Student: The target is the cell division protein BolA from Gammaproteobacteria: MITAEDIQQRLESGIEGAQAMVRLDGNKCLVAVASAAFEGLRSVKKQQLVYACLNELIASGELHAVSMHTYTPSEWESQKKLGIPGF

The starting design is a 67-residue minibinder: PPTIYDLIQALVDDLAAKEDRGELTVDEVFRRVERYFRRYPGLTPPERAALIMVVFNLVDELEEEED

How does it sit on the target?

Tutor: Every structure and binding effect here is a computational prediction, not a measurement. The binder uses its first and third helices. Along the first, Ile4, Tyr5, Ile8 and Val12 lie against the target's helices, while Glu19 and Asp20 meet target Arg42. Along the third, Asn57 hydrogen-bonds to a target strand and helix, with Met53, Val54 and Leu58 packed nearby, and Glu61 and Glu65 pair with target Lys46.

Student: The first round puts isoleucine in place of Pro46 and phenylalanine in place of Leu58. Is that expected to enhance or reduce affinity?

Tutor: It is expected to reduce it. Binder Pro46 has no steady contact, but Leu58 rests against target Ser43 and Val44 and makes a backbone hydrogen bond to Gln47. The variant has no reliable placement. An aromatic ring may be too bulky there, though either edit could be responsible.

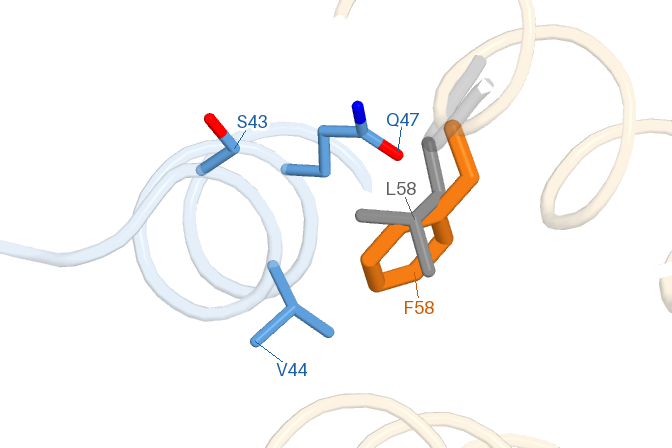
Phenylalanine in place of Leu58 near target Ser43, Val44 and Gln47, with the old side chain gray, the new one orange and target residues blue. Only one of the repeated predictions is pictured each time, with dashes for its possible hydrogen bonds; the text counts only contacts that most of the models share.

Student: With aspartate in place of Glu19 and serine in place of Asp20, where does the variant land relative to the start?

Tutor: Below it in predicted binding, with no convincing bound arrangement. Originally, binder Glu19 leans on target Arg42 and Asp20 forms a salt bridge with it. Shortening one acid and removing the other plausibly weakens that pairing.

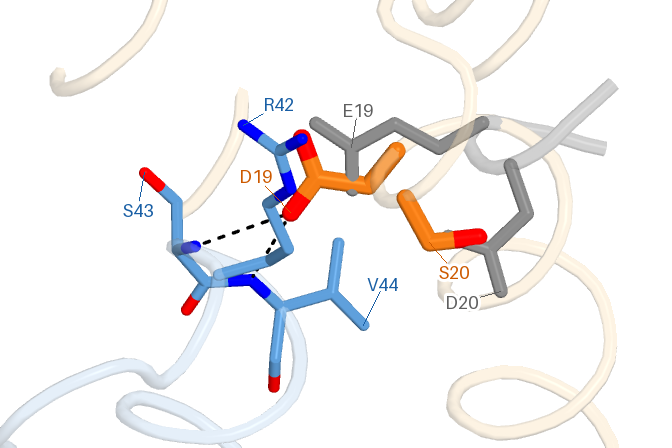
Aspartate in place of Glu19 and serine in place of Asp20, with target Arg42, Ser43 and Val44.

Student: Do methionine in place of Gln9 and isoleucine in place of Asn57 tighten or loosen the modelled complex?

Tutor: They loosen it, leaving the binder's position uncertain. Binder Gln9 has no lasting contact, whereas Asn57 hydrogen-bonds to target Tyr51 and the backbone of Val66 and Met68. Isoleucine's side chain cannot make such bonds, so it is the likelier cause.

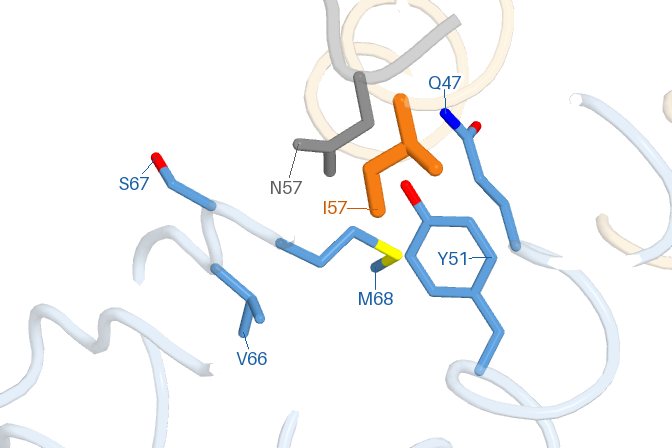
Isoleucine in place of Asn57, laid onto the earlier design's pose, with target Gln47, Tyr51, Val66, Ser67 and Met68.

Student: Is the binder worse with glutamine in place of Ile8, glycine in place of Asp20 and serine in place of Asn57?

Tutor: Yes, it is predicted to bind worse, and it finds no dependable fit. The edits alter the nonpolar contact with target Tyr51, remove the charge facing Arg42 and shorten the side chain reaching the strand. Any could matter. The starting design remains the current lead.

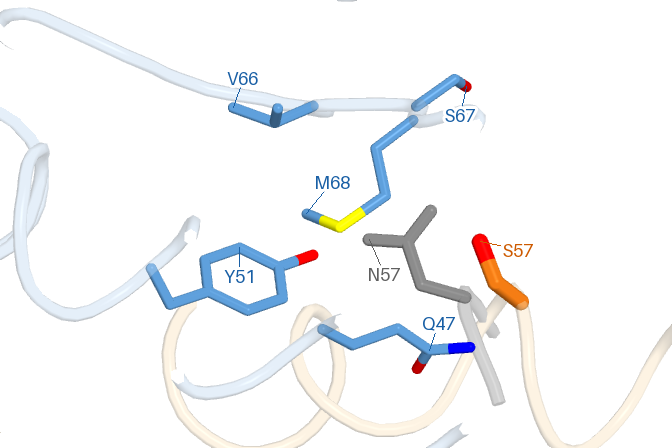
Serine in place of Asn57, with target Gln47, Tyr51, Val66, Ser67 and Met68.

Student: What does methionine in place of Gln9 do to affinity on its own?

Tutor: It raises predicted affinity and becomes the current lead. Methionine only grazes target Gln48 and Tyr51, but binder Ile4 and Tyr5 gain packing around target Ile58 and Ala59, while Glu65 loses its hydrogen bond to target Ser43. The first helix may settle better. This also points to isoleucine at binder position 57 as the trouble in the earlier pair.

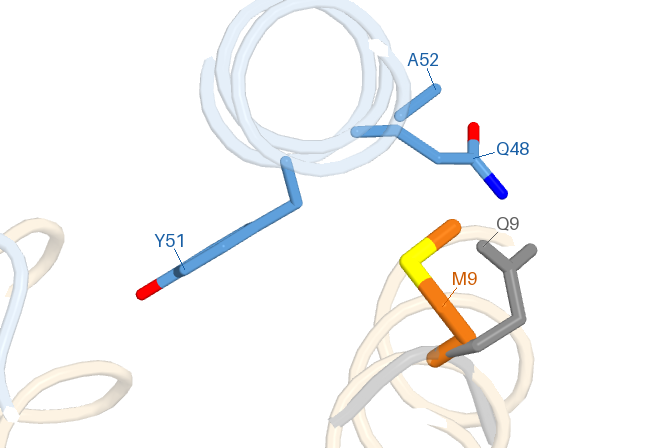
Methionine in place of Gln9, with the old binder laid onto the new pose, near target Gln48, Tyr51 and Ala52.

Student: Would leucine in place of Val12 likely compromise the binder's hold?

Tutor: Unlikely; the hold is predicted to tighten, and the edit is kept. In the current lead, valine touches target Gln48 and Tyr51. Leucine retains both and also reaches Val44, so its extra carbon probably fills the space better. Binder Thr3 and Tyr5 also pick up target Ala59 and Ala52, respectively.

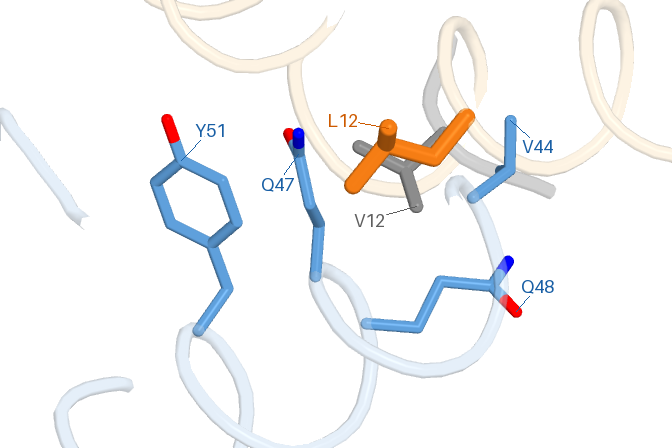
Leucine in place of Val12, with target Val44, Gln47, Gln48 and Tyr51.

Student: Should we expect tryptophan in place of Ala50, with arginine in place of Glu64, to enhance or reduce affinity?

Tutor: The pair is expected to enhance it, and both carry forward. Binder Ala50 reaches only target His64. Tryptophan spreads across target Ile58, Leu63, His64, Ala65 and Val66, hydrogen-bonding to the backbone of Leu63 and His64. A broad ring with a hydrogen-bond donor seems suited to this mix of nonpolar surface and exposed backbone. The arginine brushes target Thr70, where glutamate has no steady contact. Tryptophan looks the larger contributor, but this round doesn't separate them.

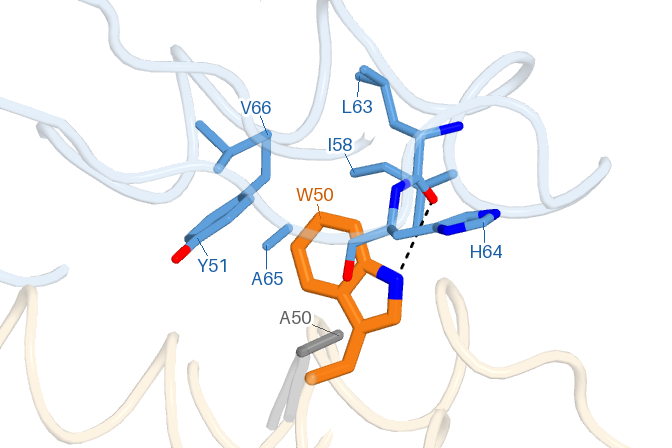
Tryptophan in place of Ala50, with target Tyr51, Ile58, Leu63, His64, Ala65 and Val66.

Student: Where does a variant with leucine in place of Ile4 and tryptophan in place of Met9 land against the current lead?

Tutor: Below it, by prediction. Tryptophan extends methionine's contact with target Gln48 to Tyr51 and Ala52. However, binder position 4 loses target Ile58, binder Tyr5 loses target Tyr51 and Ala52, and binder Ile8 also leaves Tyr51. The new ring may be displacing its neighbours.

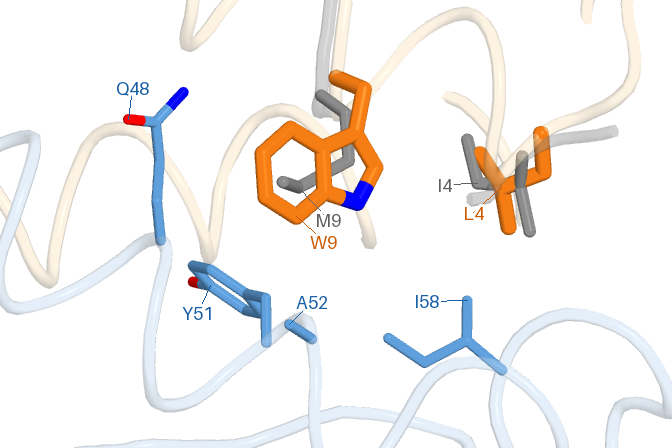
Tryptophan in place of Met9 and leucine in place of Ile4, with target Gln48, Tyr51, Ala52 and Ile58.

Student: In the model, do histidine in place of Trp50 and serine in place of Leu62 tighten or loosen the complex?

Tutor: They loosen the modelled complex greatly. Histidine still packs and hydrogen-bonds in this patch, but loses target Leu63. It bonds to target Tyr51, while binder Asn57 loses its bonds to Tyr51 and Gln47, suggesting a disturbed polar network. Serine also gives up leucine's light touch on target Ser43, so the blame may be shared.

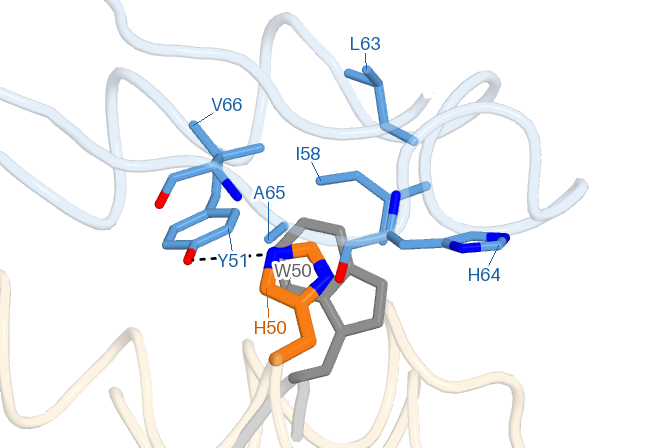
Histidine in place of Trp50, with target Tyr51, Ile58, Leu63, His64, Ala65 and Val66.

Student: What do glutamine in place of Met53 and glutamine in place of Glu65 do to affinity?

Tutor: They raise computed affinity, and both join the current lead. Binder Gln53 stays against target Val66 and hydrogen-bonds to Ser67, which methionine merely touches. An amide may suit that hydroxyl better. Binder position 65 bonds to target Ser43 either way, and binder Arg64 gains a salt bridge with target Glu75, which could also help.

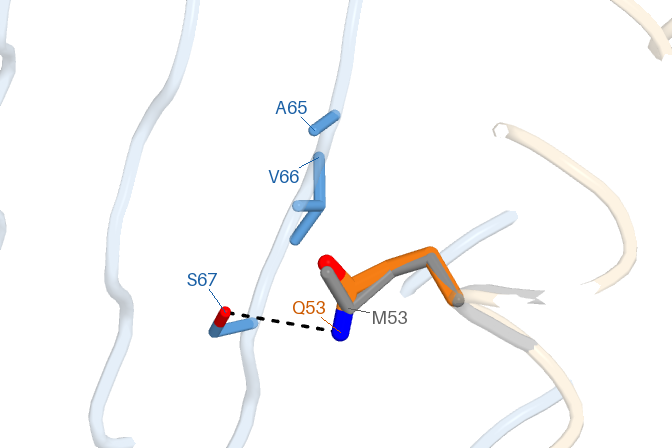
Glutamine in place of Met53, with target Ala65, Val66 and Ser67.

Student: Would leucine in place of Ile8 be likely to compromise the hold?

Tutor: Yes, the predicted hold weakens. Leucine keeps target Tyr51 and adds Ile58, but binder Ile4 loses that same Ile58, and binder Tyr5 and Val54 come off Tyr51. Different branching may unsettle the shared packing, though gains elsewhere leave the contacts an incomplete explanation.

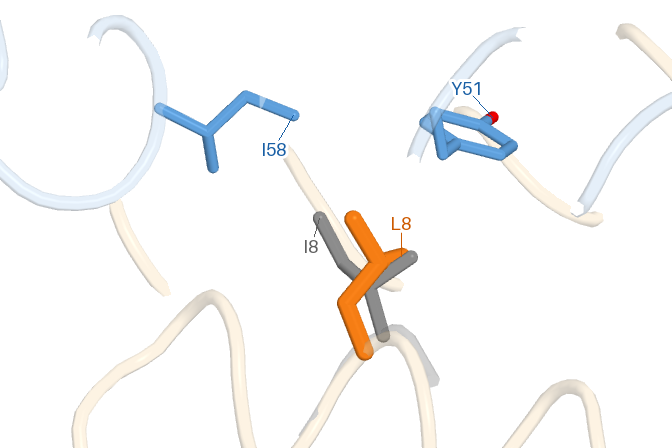
Leucine in place of Ile8, with target Tyr51 and Ile58.

Student: Are glutamine in place of Asp13 and isoleucine in place of Glu19 expected to enhance or reduce affinity?

Tutor: They are expected to reduce it sharply, and no trustworthy complex emerges. In the current lead, binder Asp13 hydrogen-bonds to target Gln48, and Glu19 to the backbone of target Ser43 and Val44. A carboxylate suits the exposed amides at a helix's start, and isoleucine cannot replace it, although the other edit may contribute too.

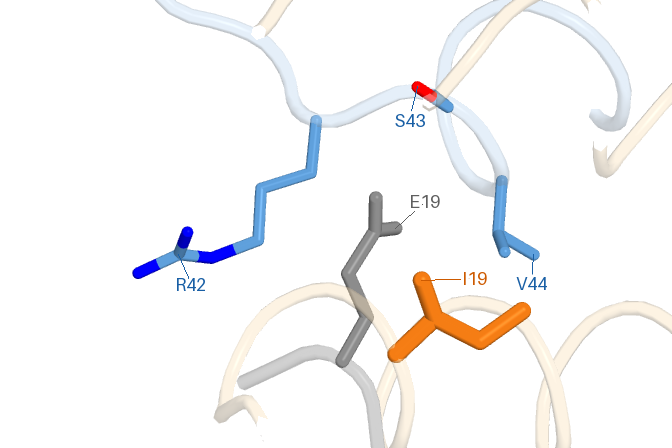
Isoleucine in place of Glu19, laid onto the earlier design's pose, with target Arg42, Ser43 and Val44.

Student: Where do tryptophan in place of Tyr5 and phenylalanine in place of Val54 leave the design relative to the current lead?

Tutor: Far below it in predicted binding. Binder Tyr5 covers target Tyr51, Ala52, Asn55, Ile58 and Ala59, and tryptophan keeps all but Ala59. Phenylalanine, like valine, meets target Tyr51. Binder Ile4, Met9 and Leu12 each lose packing, so the larger rings may wedge the first helix away.

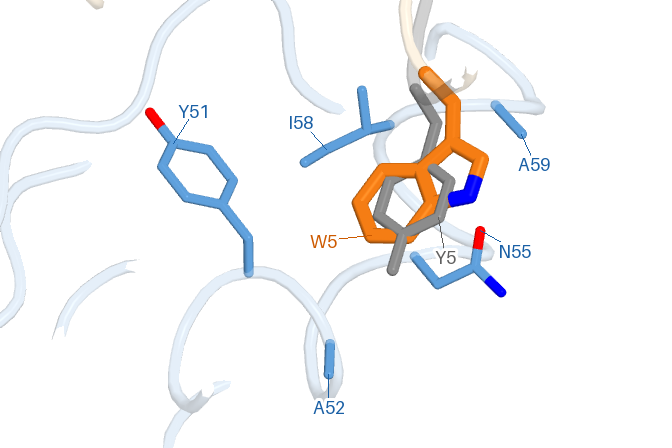
Tryptophan in place of Tyr5, with target Tyr51, Ala52, Asn55, Ile58 and Ala59.

Student: Take leucine in place of Tyr5, tryptophan in place of Met9 and alanine in place of Glu66. Does the modelled complex tighten or loosen?

Tutor: It tightens, and all three are kept. Leucine covers only target Asn55 and Ile58. Where methionine touches just target Gln48, tryptophan spans Gln48, Tyr51, Ala52 and Asn55, hydrogen-bonding to the last. Binder position 66 has no steady contact either way, and Ile4, Ile8 and Leu12 shed some packing. Since this tryptophan belongs to a losing variant when beside Tyr5, the smaller leucine may make room for it.

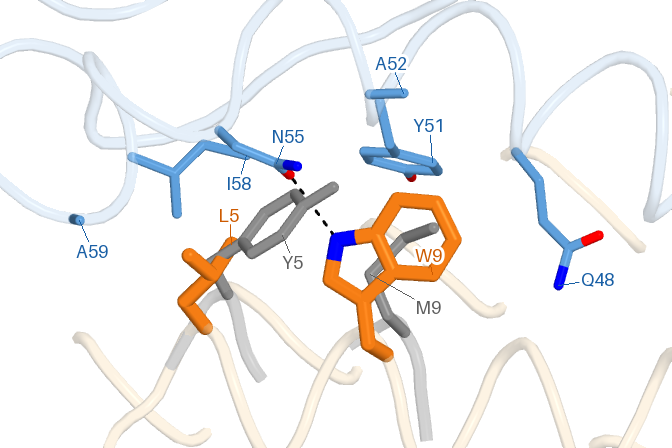
Leucine in place of Tyr5 and tryptophan in place of Met9, with target Gln48, Tyr51, Ala52, Asn55, Ile58 and Ala59.

Student: Is the binder worse than the current lead with serine in place of Thr3 and alanine in place of both Trp50 and Val54?

Tutor: Yes, it is predicted to bind worse. Binder position 3 has no stable contact, and position 54 still meets target Tyr51. At binder position 50, however, the broad footprint shrinks to target His64 alone. Binder Gln53 and Asn57 also lose their bonds to target Ser67 and Tyr51. Losing the ring is the likeliest explanation.

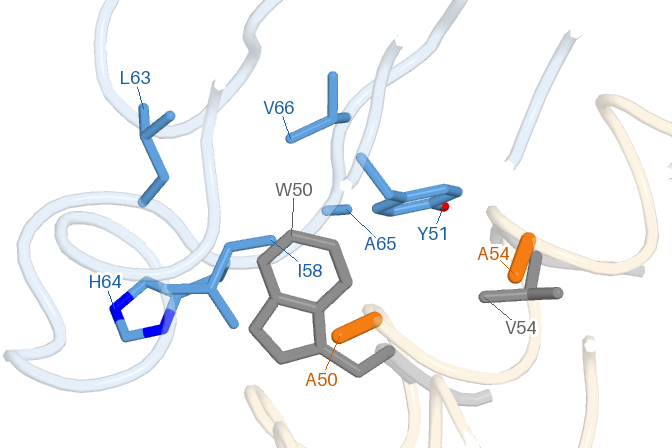
Alanine in place of both Trp50 and Val54, with target Tyr51, Ile58, Leu63, His64, Ala65 and Val66.

Student: What do leucine in place of Ile4 and alanine in place of Val54 do to affinity?

Tutor: Nothing meaningful; predicted affinity holds steady, and the current lead stays. Binder Ile4 has no steady contact by now, and leucine only skims target Ile58. Alanine trades valine's packing against target Tyr51 for faint contact with it and Gln47. That tolerance supports the loss of Trp50 as the previous round's main problem.

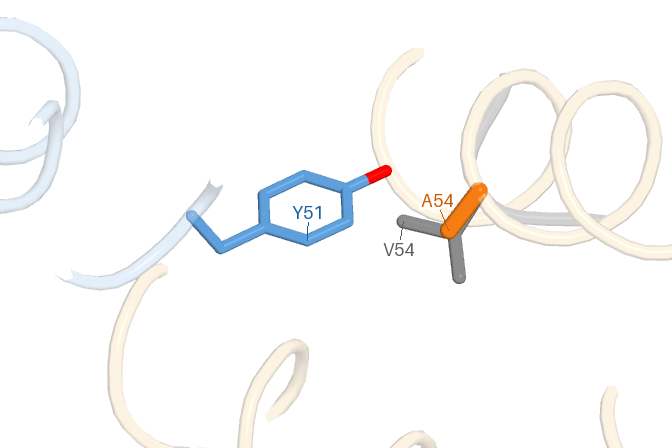
Alanine in place of Val54, with target Tyr51.

Student: Which design comes out best overall?

Tutor: The one from round fourteen, carrying Leu5, Trp9, Leu12, Trp50, Gln53, Arg64, Gln65 and Ala66. It is predicted to bind far better than the start, with a confidently modelled interface. Its sequence is: PPTILDLIWALLDDLAAKEDRGELTVDEVFRRVERYFRRYPGLTPPERAWLIQVVFNLVDELERQAD

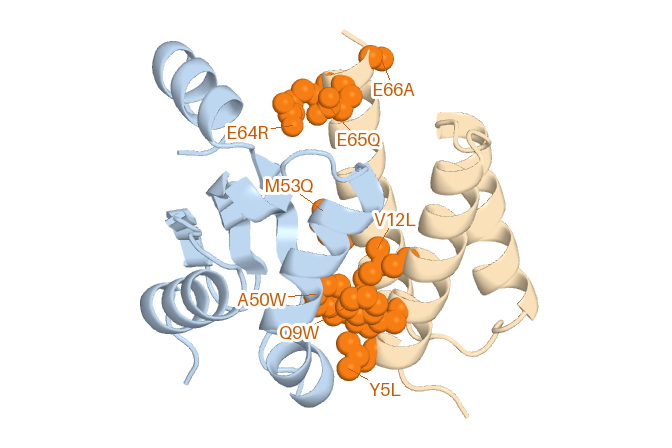
The whole final complex, with the target pale blue, the binder pale orange and side chains that differ from the start as orange spheres.

Student: So what does this target want from a binder?

Tutor: The predictions favor tryptophan at binder position 50, over target Ile58 and Leu63 through Val66, and at position 9, along the target helix bearing Tyr51, flanked by leucines at 5 and 12. They favor amides facing the target strand, with binder Asn57 bonding to its backbone and Gln53 to Ser67. Binder acids at 13, 19, 20 and 61 meet target Gln48, the Ser43 and Val44 backbone, Arg42 and Lys46, respectively, while binder Arg64 pairs with target Glu75.

They disfavor shrinking binder Trp50, replacing Asn57, stripping the first helix's contacting acids, putting leucine at 8, or crowding positions 5, 54 and 58 with larger rings. Most of these preferences come from combined edits, so each side chain is best judged together with its neighbours.